Side-chain substitutions in a nanobody designed against a MoaD/ThiS family protein

The starting design is a nanobody (VHH) modelled against a MoaD/ThiS family protein from a Candidatus Bathyarchaeota archaeon. All structures and outcomes here come from prediction, and none has been tested experimentally.

Target: MKIEVKYYAWMREAVGEKEVLEVEEGSTVEKVVKKLIERHASLKEENFIVAVDGRIVNWDTGLKNGDIMALFPPAGGG

Starting design: QVQLVESGGGLVQAGGSLRLSCAASGYTDSIEIVGWFRQAPGKEREGVAAMELLDGEILYADSVKGRFTISRDKGKNTVYLQMDSLKPEDTATYYCAADVKSGGGRGRWQWGQGTQVTVSS

In silico complex, binder last:
């Protein structure tokens, strides 16, 4: 299945504005984020704020074909 | 540096409404994302709402979508959180936060001191 990933703030400059990713059917947000970190060293293992269709989601959330996943910078270090 | 000051918290009955304000000062042109987070006693801090200022993308936690609205007054460097249909589960300290661009590209979140919201049944 295909999903679109959108990057915001510093990630937009480090990675790009968006990309399309092909993943296994039934993949979770966590599985996709781990794949993105493997593809983009600049992302490192961080607790990103992740949203699907404008809703902040838990990382165990399942994705479907055509979902748009937005990544915001991690807010946990504060 | 950016400084953030929250206001508008208080005690309210379930079903009621509150409007939180967050006034930003300092190098506010460097703000890329602004948002509201909350932390209840014994729980981890969670994102409630966020707004990306370039494209206008808005995110909400699933638990507050339809009840809370983030907005801003660009001319006053102020961000609001309108909270309607409040539930006891919304009781928490609410923080305004901004992801601020820095030299070298990677931003850092700047945090307010927080404002208490208590919803009684």
């Amino acid at each position: 299945m295909k999903i679109e990933v959108k990057y915001y703030a510093w990630m937009r400059e480090a990675v790009g504005e968006k990309e399309v990713l092909e993943v296994e059917e039934g993949s979770t947000v966590e599985k996709v984020v781990k794949k993105l970190i493997e593809r983009h060293a600049s992302l490192k293992e961080e607790n990103f704020i992740v949203a699907v269709d404008g809703r902040i989601v838990n990382w165990d959330t399942g994705l479907k074909n055509g979902d748009i996943m937005a990544l915001f910078p991690p807010a946990g270090g504060g | 540096q950016v400084q953030l000051v929250e206001s508008g918290g208080g005690l309210v009955q379930a079903g009621g409404s509150l409007r939180l304000s967050c006034a930003a000062s300092g190098y506010t042109d460097s703000i890329e994302i602004v948002g509201w987070f909350r932390q209840a006693p014994g729980k981890e801090r969670e994102g409630v709402a966020a707004m990306e200022l370039l494209d206008g993308e808005i995110l909400y936690a699933d638990s507050v979508k339809g009840r809370f609205t983030i907005s801003r007054d660009k001319g006053k460097n102020t961000v609001y959180l309108q909270m309607d249909s409040l539930k006891p589960e919304d009781t928490a300290t609410y923080y305004c936060a901004a992801d601020v661009k820095s030299g070298g590209g990677r931003g850092r979140w700047q945090w307010g001191q927080g404002t208490q919201v208590t919803v009684s049944s």

Residues are numbered sequentially along each chain, without an antibody numbering scheme, and belong to the binder unless marked as the target's.

CDR2 lies across target Tyr8 and Phe72, with Glu52 and Asp55 forming salt bridges to target Arg12. Framework Tyr60 makes backbone hydrogen bonds with target Gly54 and Ile56. CDR1 touches target Ala9, while CDR3 reaches target Trp10 and the Pro73–Ala75 loop. Each candidate carries one substitution and is compared with the template, the best design so far.

1. Glu32→Phe, in CDR1, ranks worse. The glutamate rests against target Ala9, and with phenylalanine the nanobody cannot be placed reliably. A rigid, nonpolar ring may fit this spot less well than an acid.

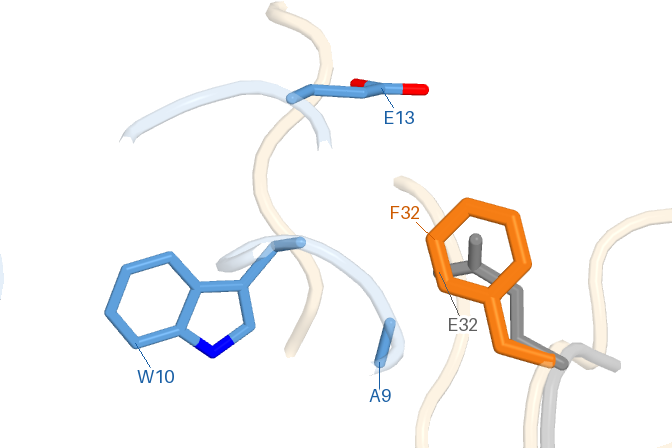
Glu32→Phe near target Ala9, Trp10 and Glu13, with the old side chain gray, the new one orange and target residues blue. Throughout, dashed lines are the polar contacts of just the one model drawn; some don't hold up in repeat predictions, and the text doesn't count them.

2. Trp109→Phe, in CDR3, is predicted to impair binding. Tryptophan lies against target Ala75 and hydrogen-bonds to the backbone of target Pro74. Phenylalanine is smaller and lacks the indole NH, which may be why its binding mode is uncertain.

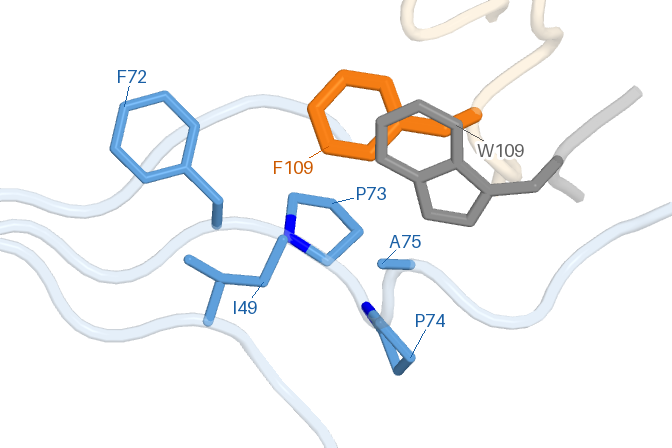
Trp109→Phe with target Ile49, Phe72 and Pro73–Ala75.

3. With Gly107→Val in CDR3, the candidate is expected to be a weaker binder. Glycine only grazes target Trp10, and valine yields no dependable complex. The loop may have little tolerance for added hydrophobic bulk.

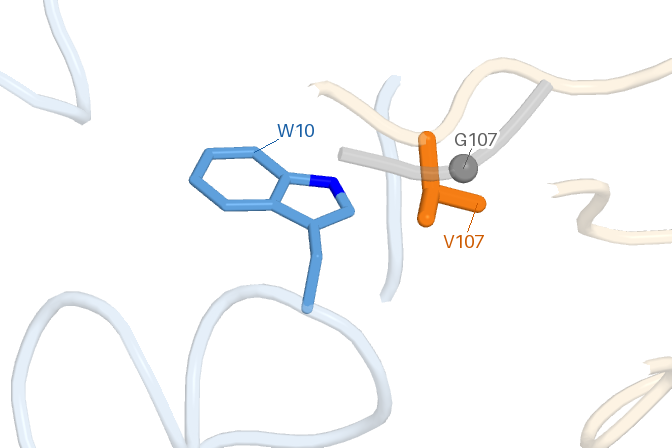
Gly107→Val beside target Trp10.

4. Ile58→Thr, in CDR2, ranks below the template. Isoleucine has only a marginal contact with target Gly54, yet with threonine the placement becomes uncertain. The contacts do not explain this result.

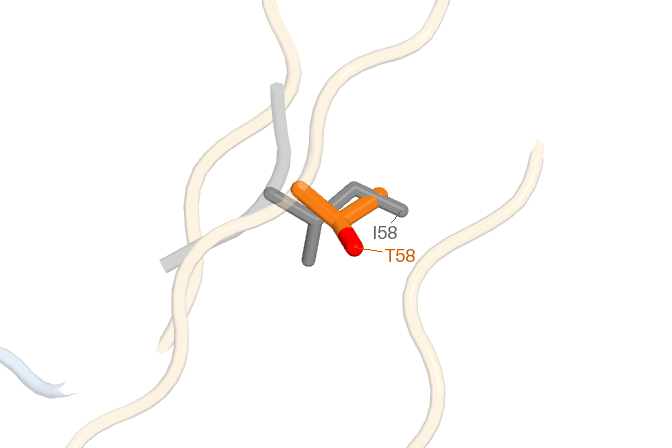
Ile58→Thr, with no target residue close enough to draw.

5. The CDR2 substitution Glu52→Met is predicted to impair binding. Glutamate lies against target Tyr8 and Phe72 and pairs with target Arg12. Methionine has similar reach but cannot form a salt bridge, a likely reason that no convincing arrangement emerges.

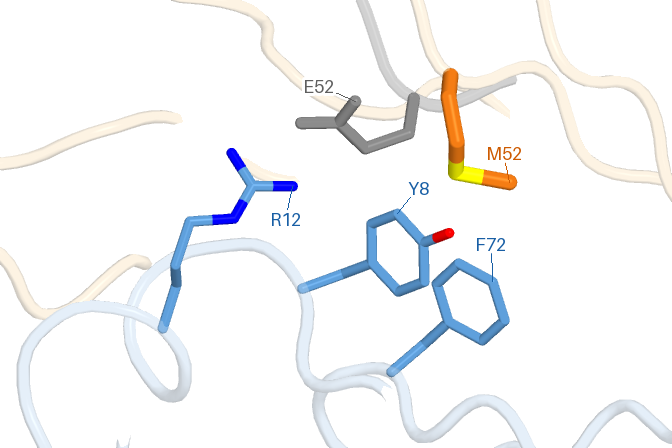
Glu52→Met among target Tyr8, Arg12 and Phe72.

6. Glu32→Asp leaves the ranking about the same. The shorter acid in CDR1 still touches target Ala9, and Trp109 adds a contact with target Pro74. This position appears to accept either acid, but the template keeps glutamate.

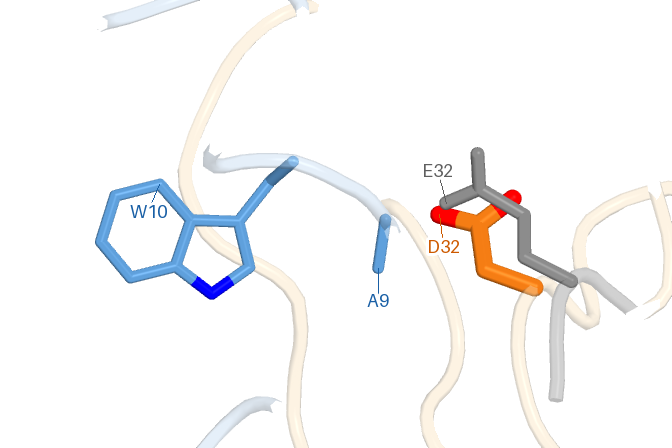
Glu32→Asp near target Ala9 and Trp10.

7. Gly107→Trp gives a candidate that ranks worse. Glycine's faint contact with target Trp10 gives way to an unreliable complex. As with valine, a hydrophobic side chain seems hard to accommodate in this part of CDR3.

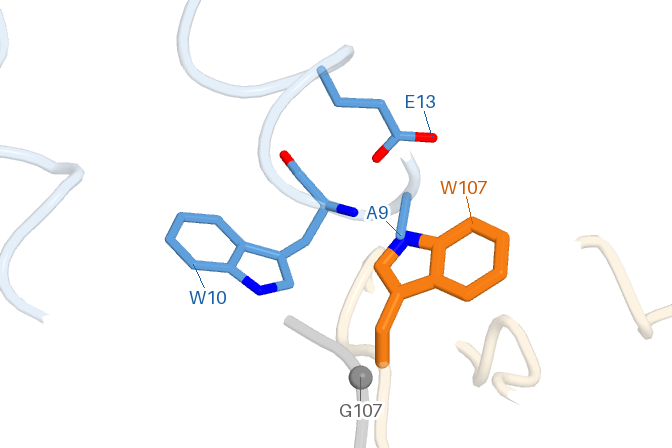
Gly107→Trp near target Ala9, Trp10 and Glu13.

8. Trp109→Leu is expected to make a weaker binder. Leucine cannot donate the hydrogen bond to target Pro74, offers less surface to target Ala75, and leaves the docking in doubt. Together with the phenylalanine result, this suggests that hydrophobicity alone is insufficient here.

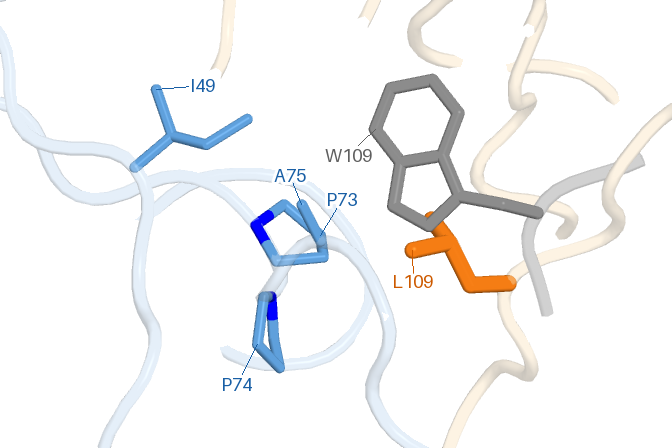
Trp109→Leu with target Ile49 and Pro73–Ala75.

9. Leu59→Val, in CDR2, leaves predicted binding essentially unchanged. Valine retains leucine's contacts with target Ala51, Ile56 and Phe72 and adds target Gly54, while Glu52 and Glu57 lose touch with target Phe72. The gain and losses may offset each other, and leucine stays.

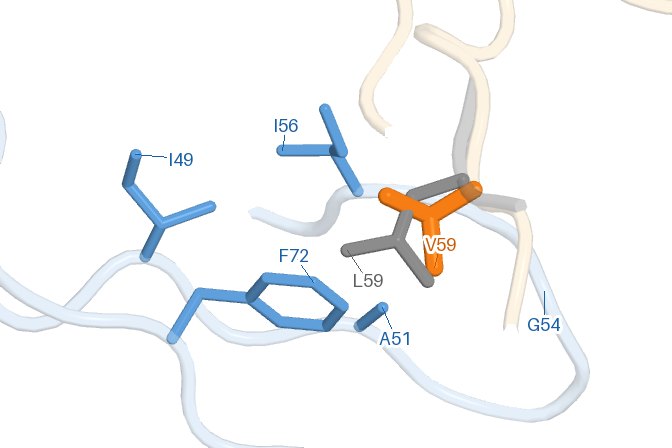
Leu59→Val among target Ile49, Ala51, Gly54, Ile56 and Phe72.

10. Gly104→Thr, in CDR3, ranks level with the template. Neither residue makes a lasting contact with the target, which fits the neutral outcome. Glycine is retained.

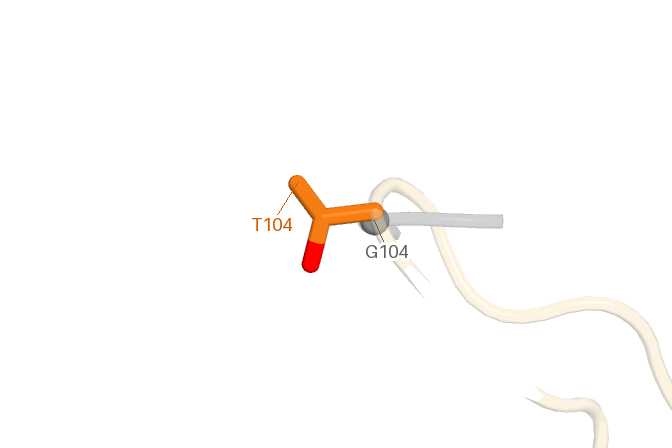
Gly104→Thr, with no target residue within drawing range.

11. Glu57→Arg, in CDR2, is predicted to impair binding. Glutamate lies against target Tyr8 and Phe72, whereas the arginine candidate finds no trustworthy position. Its positive charge may be unwelcome near target Lys6.

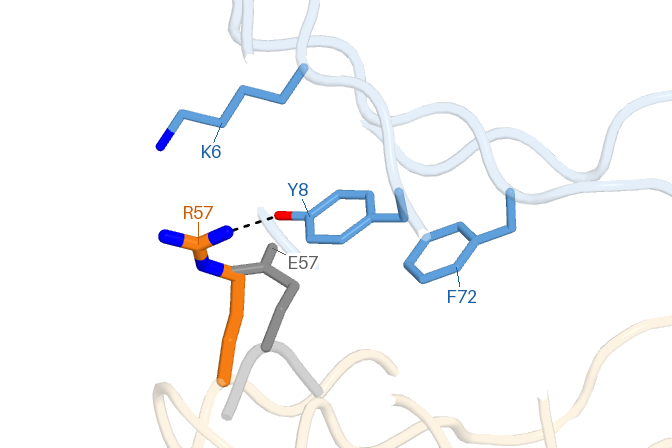
Glu57→Arg near target Lys6, Tyr8 and Phe72.

12. With Glu52→Gln, the candidate ranks worse. Glutamine nearly matches glutamate in shape but lacks the charge that pairs with target Arg12, and the complex is no longer modelled with confidence. Since methionine fares similarly, the negative charge probably matters.

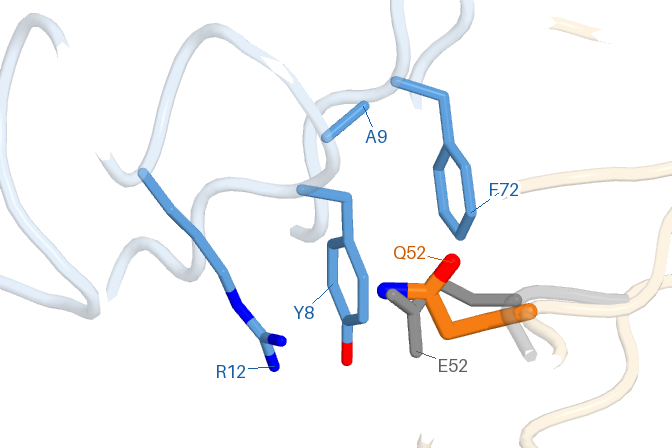
Glu52→Gln among target Tyr8, Ala9, Arg12 and Phe72.

13. Glu52→Asp is predicted to improve binding. Aspartate keeps the salt bridge to target Arg12 and the contact with target Tyr8, though it no longer reaches target Phe72. Asp55 gains a hydrogen bond to target Tyr8, and Trp109 now touches target Pro74. The shorter acid may let CDR2 settle more favorably while preserving the charge. This candidate becomes the template.

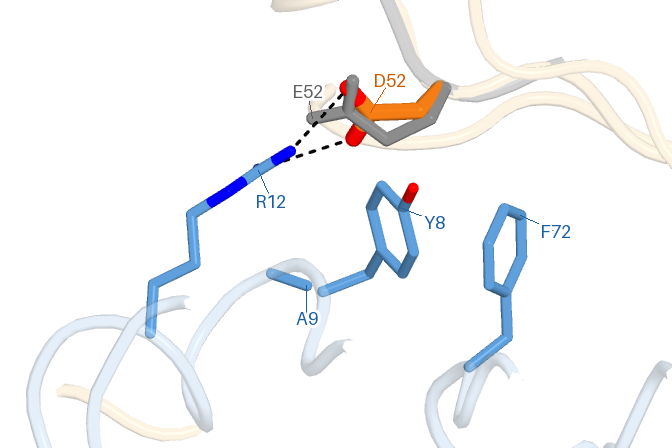
Glu52→Asp among target Tyr8, Ala9, Arg12 and Phe72.

14. Glu57→Tyr ranks far better. Tyrosine preserves the contacts with target Tyr8 and Phe72, extends to target Ala70 and hydrogen-bonds to the backbone of target Gly54, although Trp109 gives up its packing against target Pro74. The ring probably covers this largely nonpolar strand surface better than an acid does, while the hydroxyl supplies a polar anchor. Tyr57 joins Asp52 in the template.

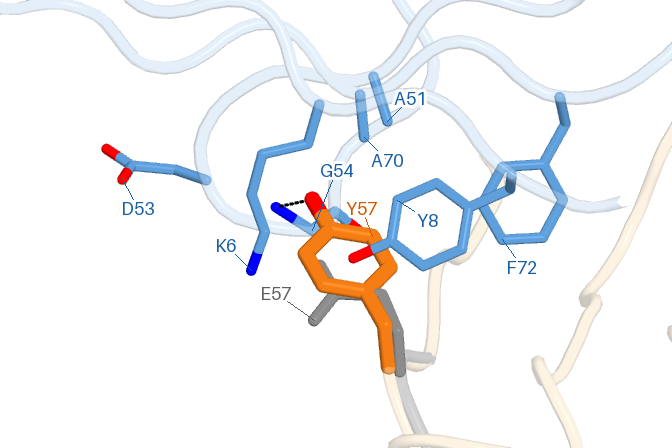
Glu57→Tyr with target Lys6, Tyr8, Ala51, Asp53, Gly54, Ala70 and Phe72.

15. Ser30→Gly, in CDR1, makes no appreciable difference to the ranking. The position has no persistent target contact before or after, so there is apparently little to gain or lose. Serine stays.

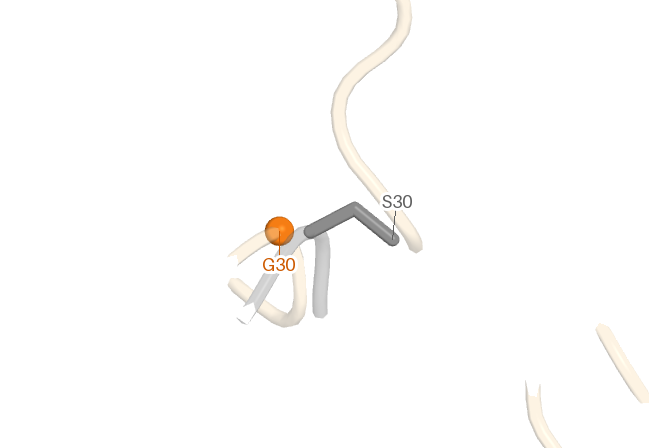
Ser30→Gly, with no target residue near enough to show.

16. Gly105→Arg, in CDR3, is expected to bind about as well as the template. Both residues merely brush target Trp10, but contacts shift elsewhere. The backbones of Gly103 and Gly104 gain hydrogen bonds to target Glu13, Glu32 comes close to that same negative charge, and Ile33 and Asp99 lose contact with target Pro73. These changes seem to cancel, and the substitution is not kept.

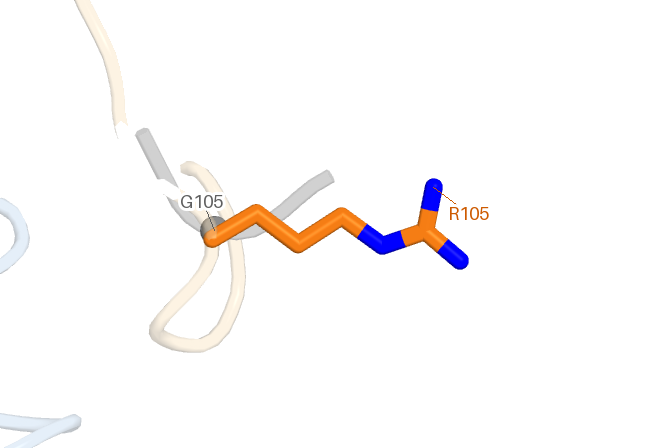
Gly105→Arg, with no target residue close enough to draw.

17. Gly107→Thr ranks about the same and is not carried forward. Threonine lightly touches target Ala9 as well as target Trp10. It is close to valine in size, so its polarity may explain why it is tolerated. However, the template now includes Asp52 and Tyr57, which could also make it more forgiving.

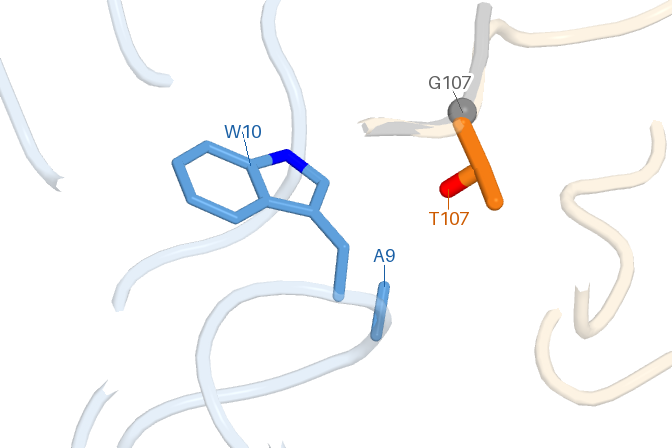
Gly107→Thr beside target Ala9 and Trp10.

18. Tyr57→Met is expected to give a weaker binder. Methionine still meets target Tyr8 and Phe72, but the contact with target Ala70 and the hydrogen bond to target Gly54 disappear, and Leu59 loses a contact with that glycine too. Tyrosine's additional interactions therefore seem important, though this comparison cannot separate ring from hydroxyl.

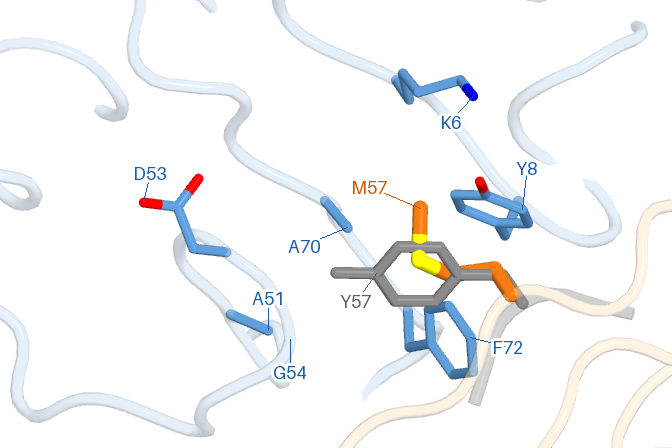
Tyr57→Met with target Lys6, Tyr8, Ala51, Asp53, Gly54, Ala70 and Phe72.

19. Asp99→Phe, in CDR3, ranks better. Aspartate touches only target Pro73, whereas phenylalanine also reaches target Ala9 and Trp10, and Ile33 loses its own contact with target Ala9. An aromatic ring plausibly suits this nonpolar patch better than a carboxylate, which is costly to shield from water. Phe99 is carried forward.

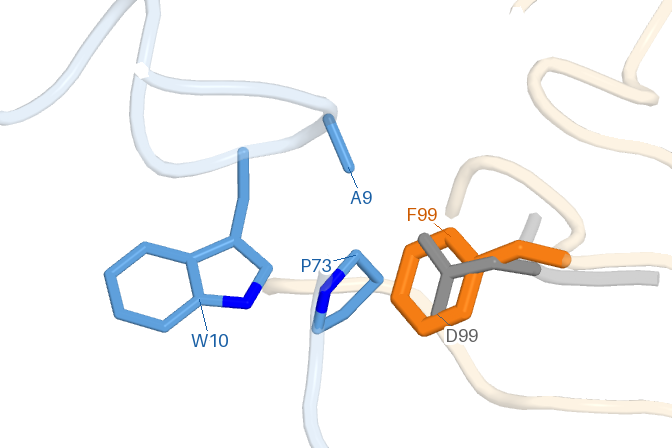
Asp99→Phe among target Ala9, Trp10 and Pro73.

The best design overall combines Glu52→Asp, Glu57→Tyr and Asp99→Phe. It ranks far better than the starting design, and its interface is predicted with confidence.

Final design: QVQLVESGGGLVQAGGSLRLSCAASGYTDSIEIVGWFRQAPGKEREGVAAMDLLDGYILYADSVKGRFTISRDKGKNTVYLQMDSLKPEDTATYYCAAFVKSGGGRGRWQWGQGTQVTVSS

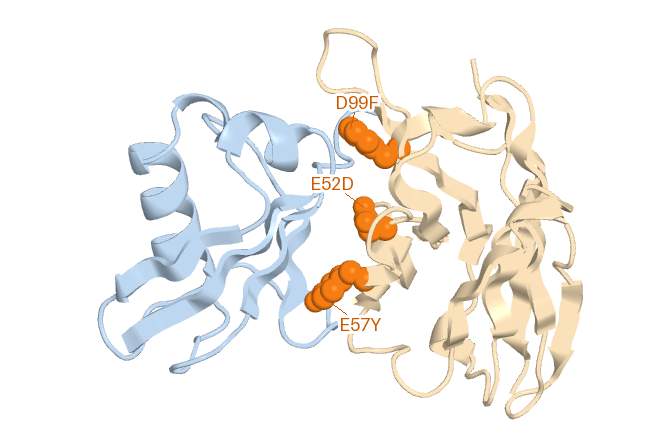
The whole final complex, with the target pale blue, the binder pale orange and side chains that differ from the start as orange spheres.

Against this target, the predictions favor aromatic side chains on two largely nonpolar patches, with an acid facing target Arg12. Tyrosine at 57, which brings the largest gain, covers target Tyr8, Ala70 and Phe72 and bonds to the backbone of target Gly54. Phenylalanine at 99 spans target Ala9, Trp10 and Pro73. Position 52 does best with a negative charge, preferably aspartate. Tryptophan is preferred at 109, where it offers the target's Pro73–Ala75 loop both a broad surface and a hydrogen-bond donor, while 59 accepts leucine or valine.

The modelled interface also includes the backbone bonds of Tyr60 and salt bridges from Asp55 to target Lys6 and Arg12, Asp62 to target Arg55, and Arg106 to target Glu46, although no candidate varies these positions.

The predictions argue against neutral residues at 52, arginine or methionine at 57, smaller hydrophobic residues at 109, phenylalanine at 32, threonine at 58, and valine or tryptophan at 107. The substitutions tried at 30, 104 and 105, where target contact is faint or absent, offer no predicted advantage.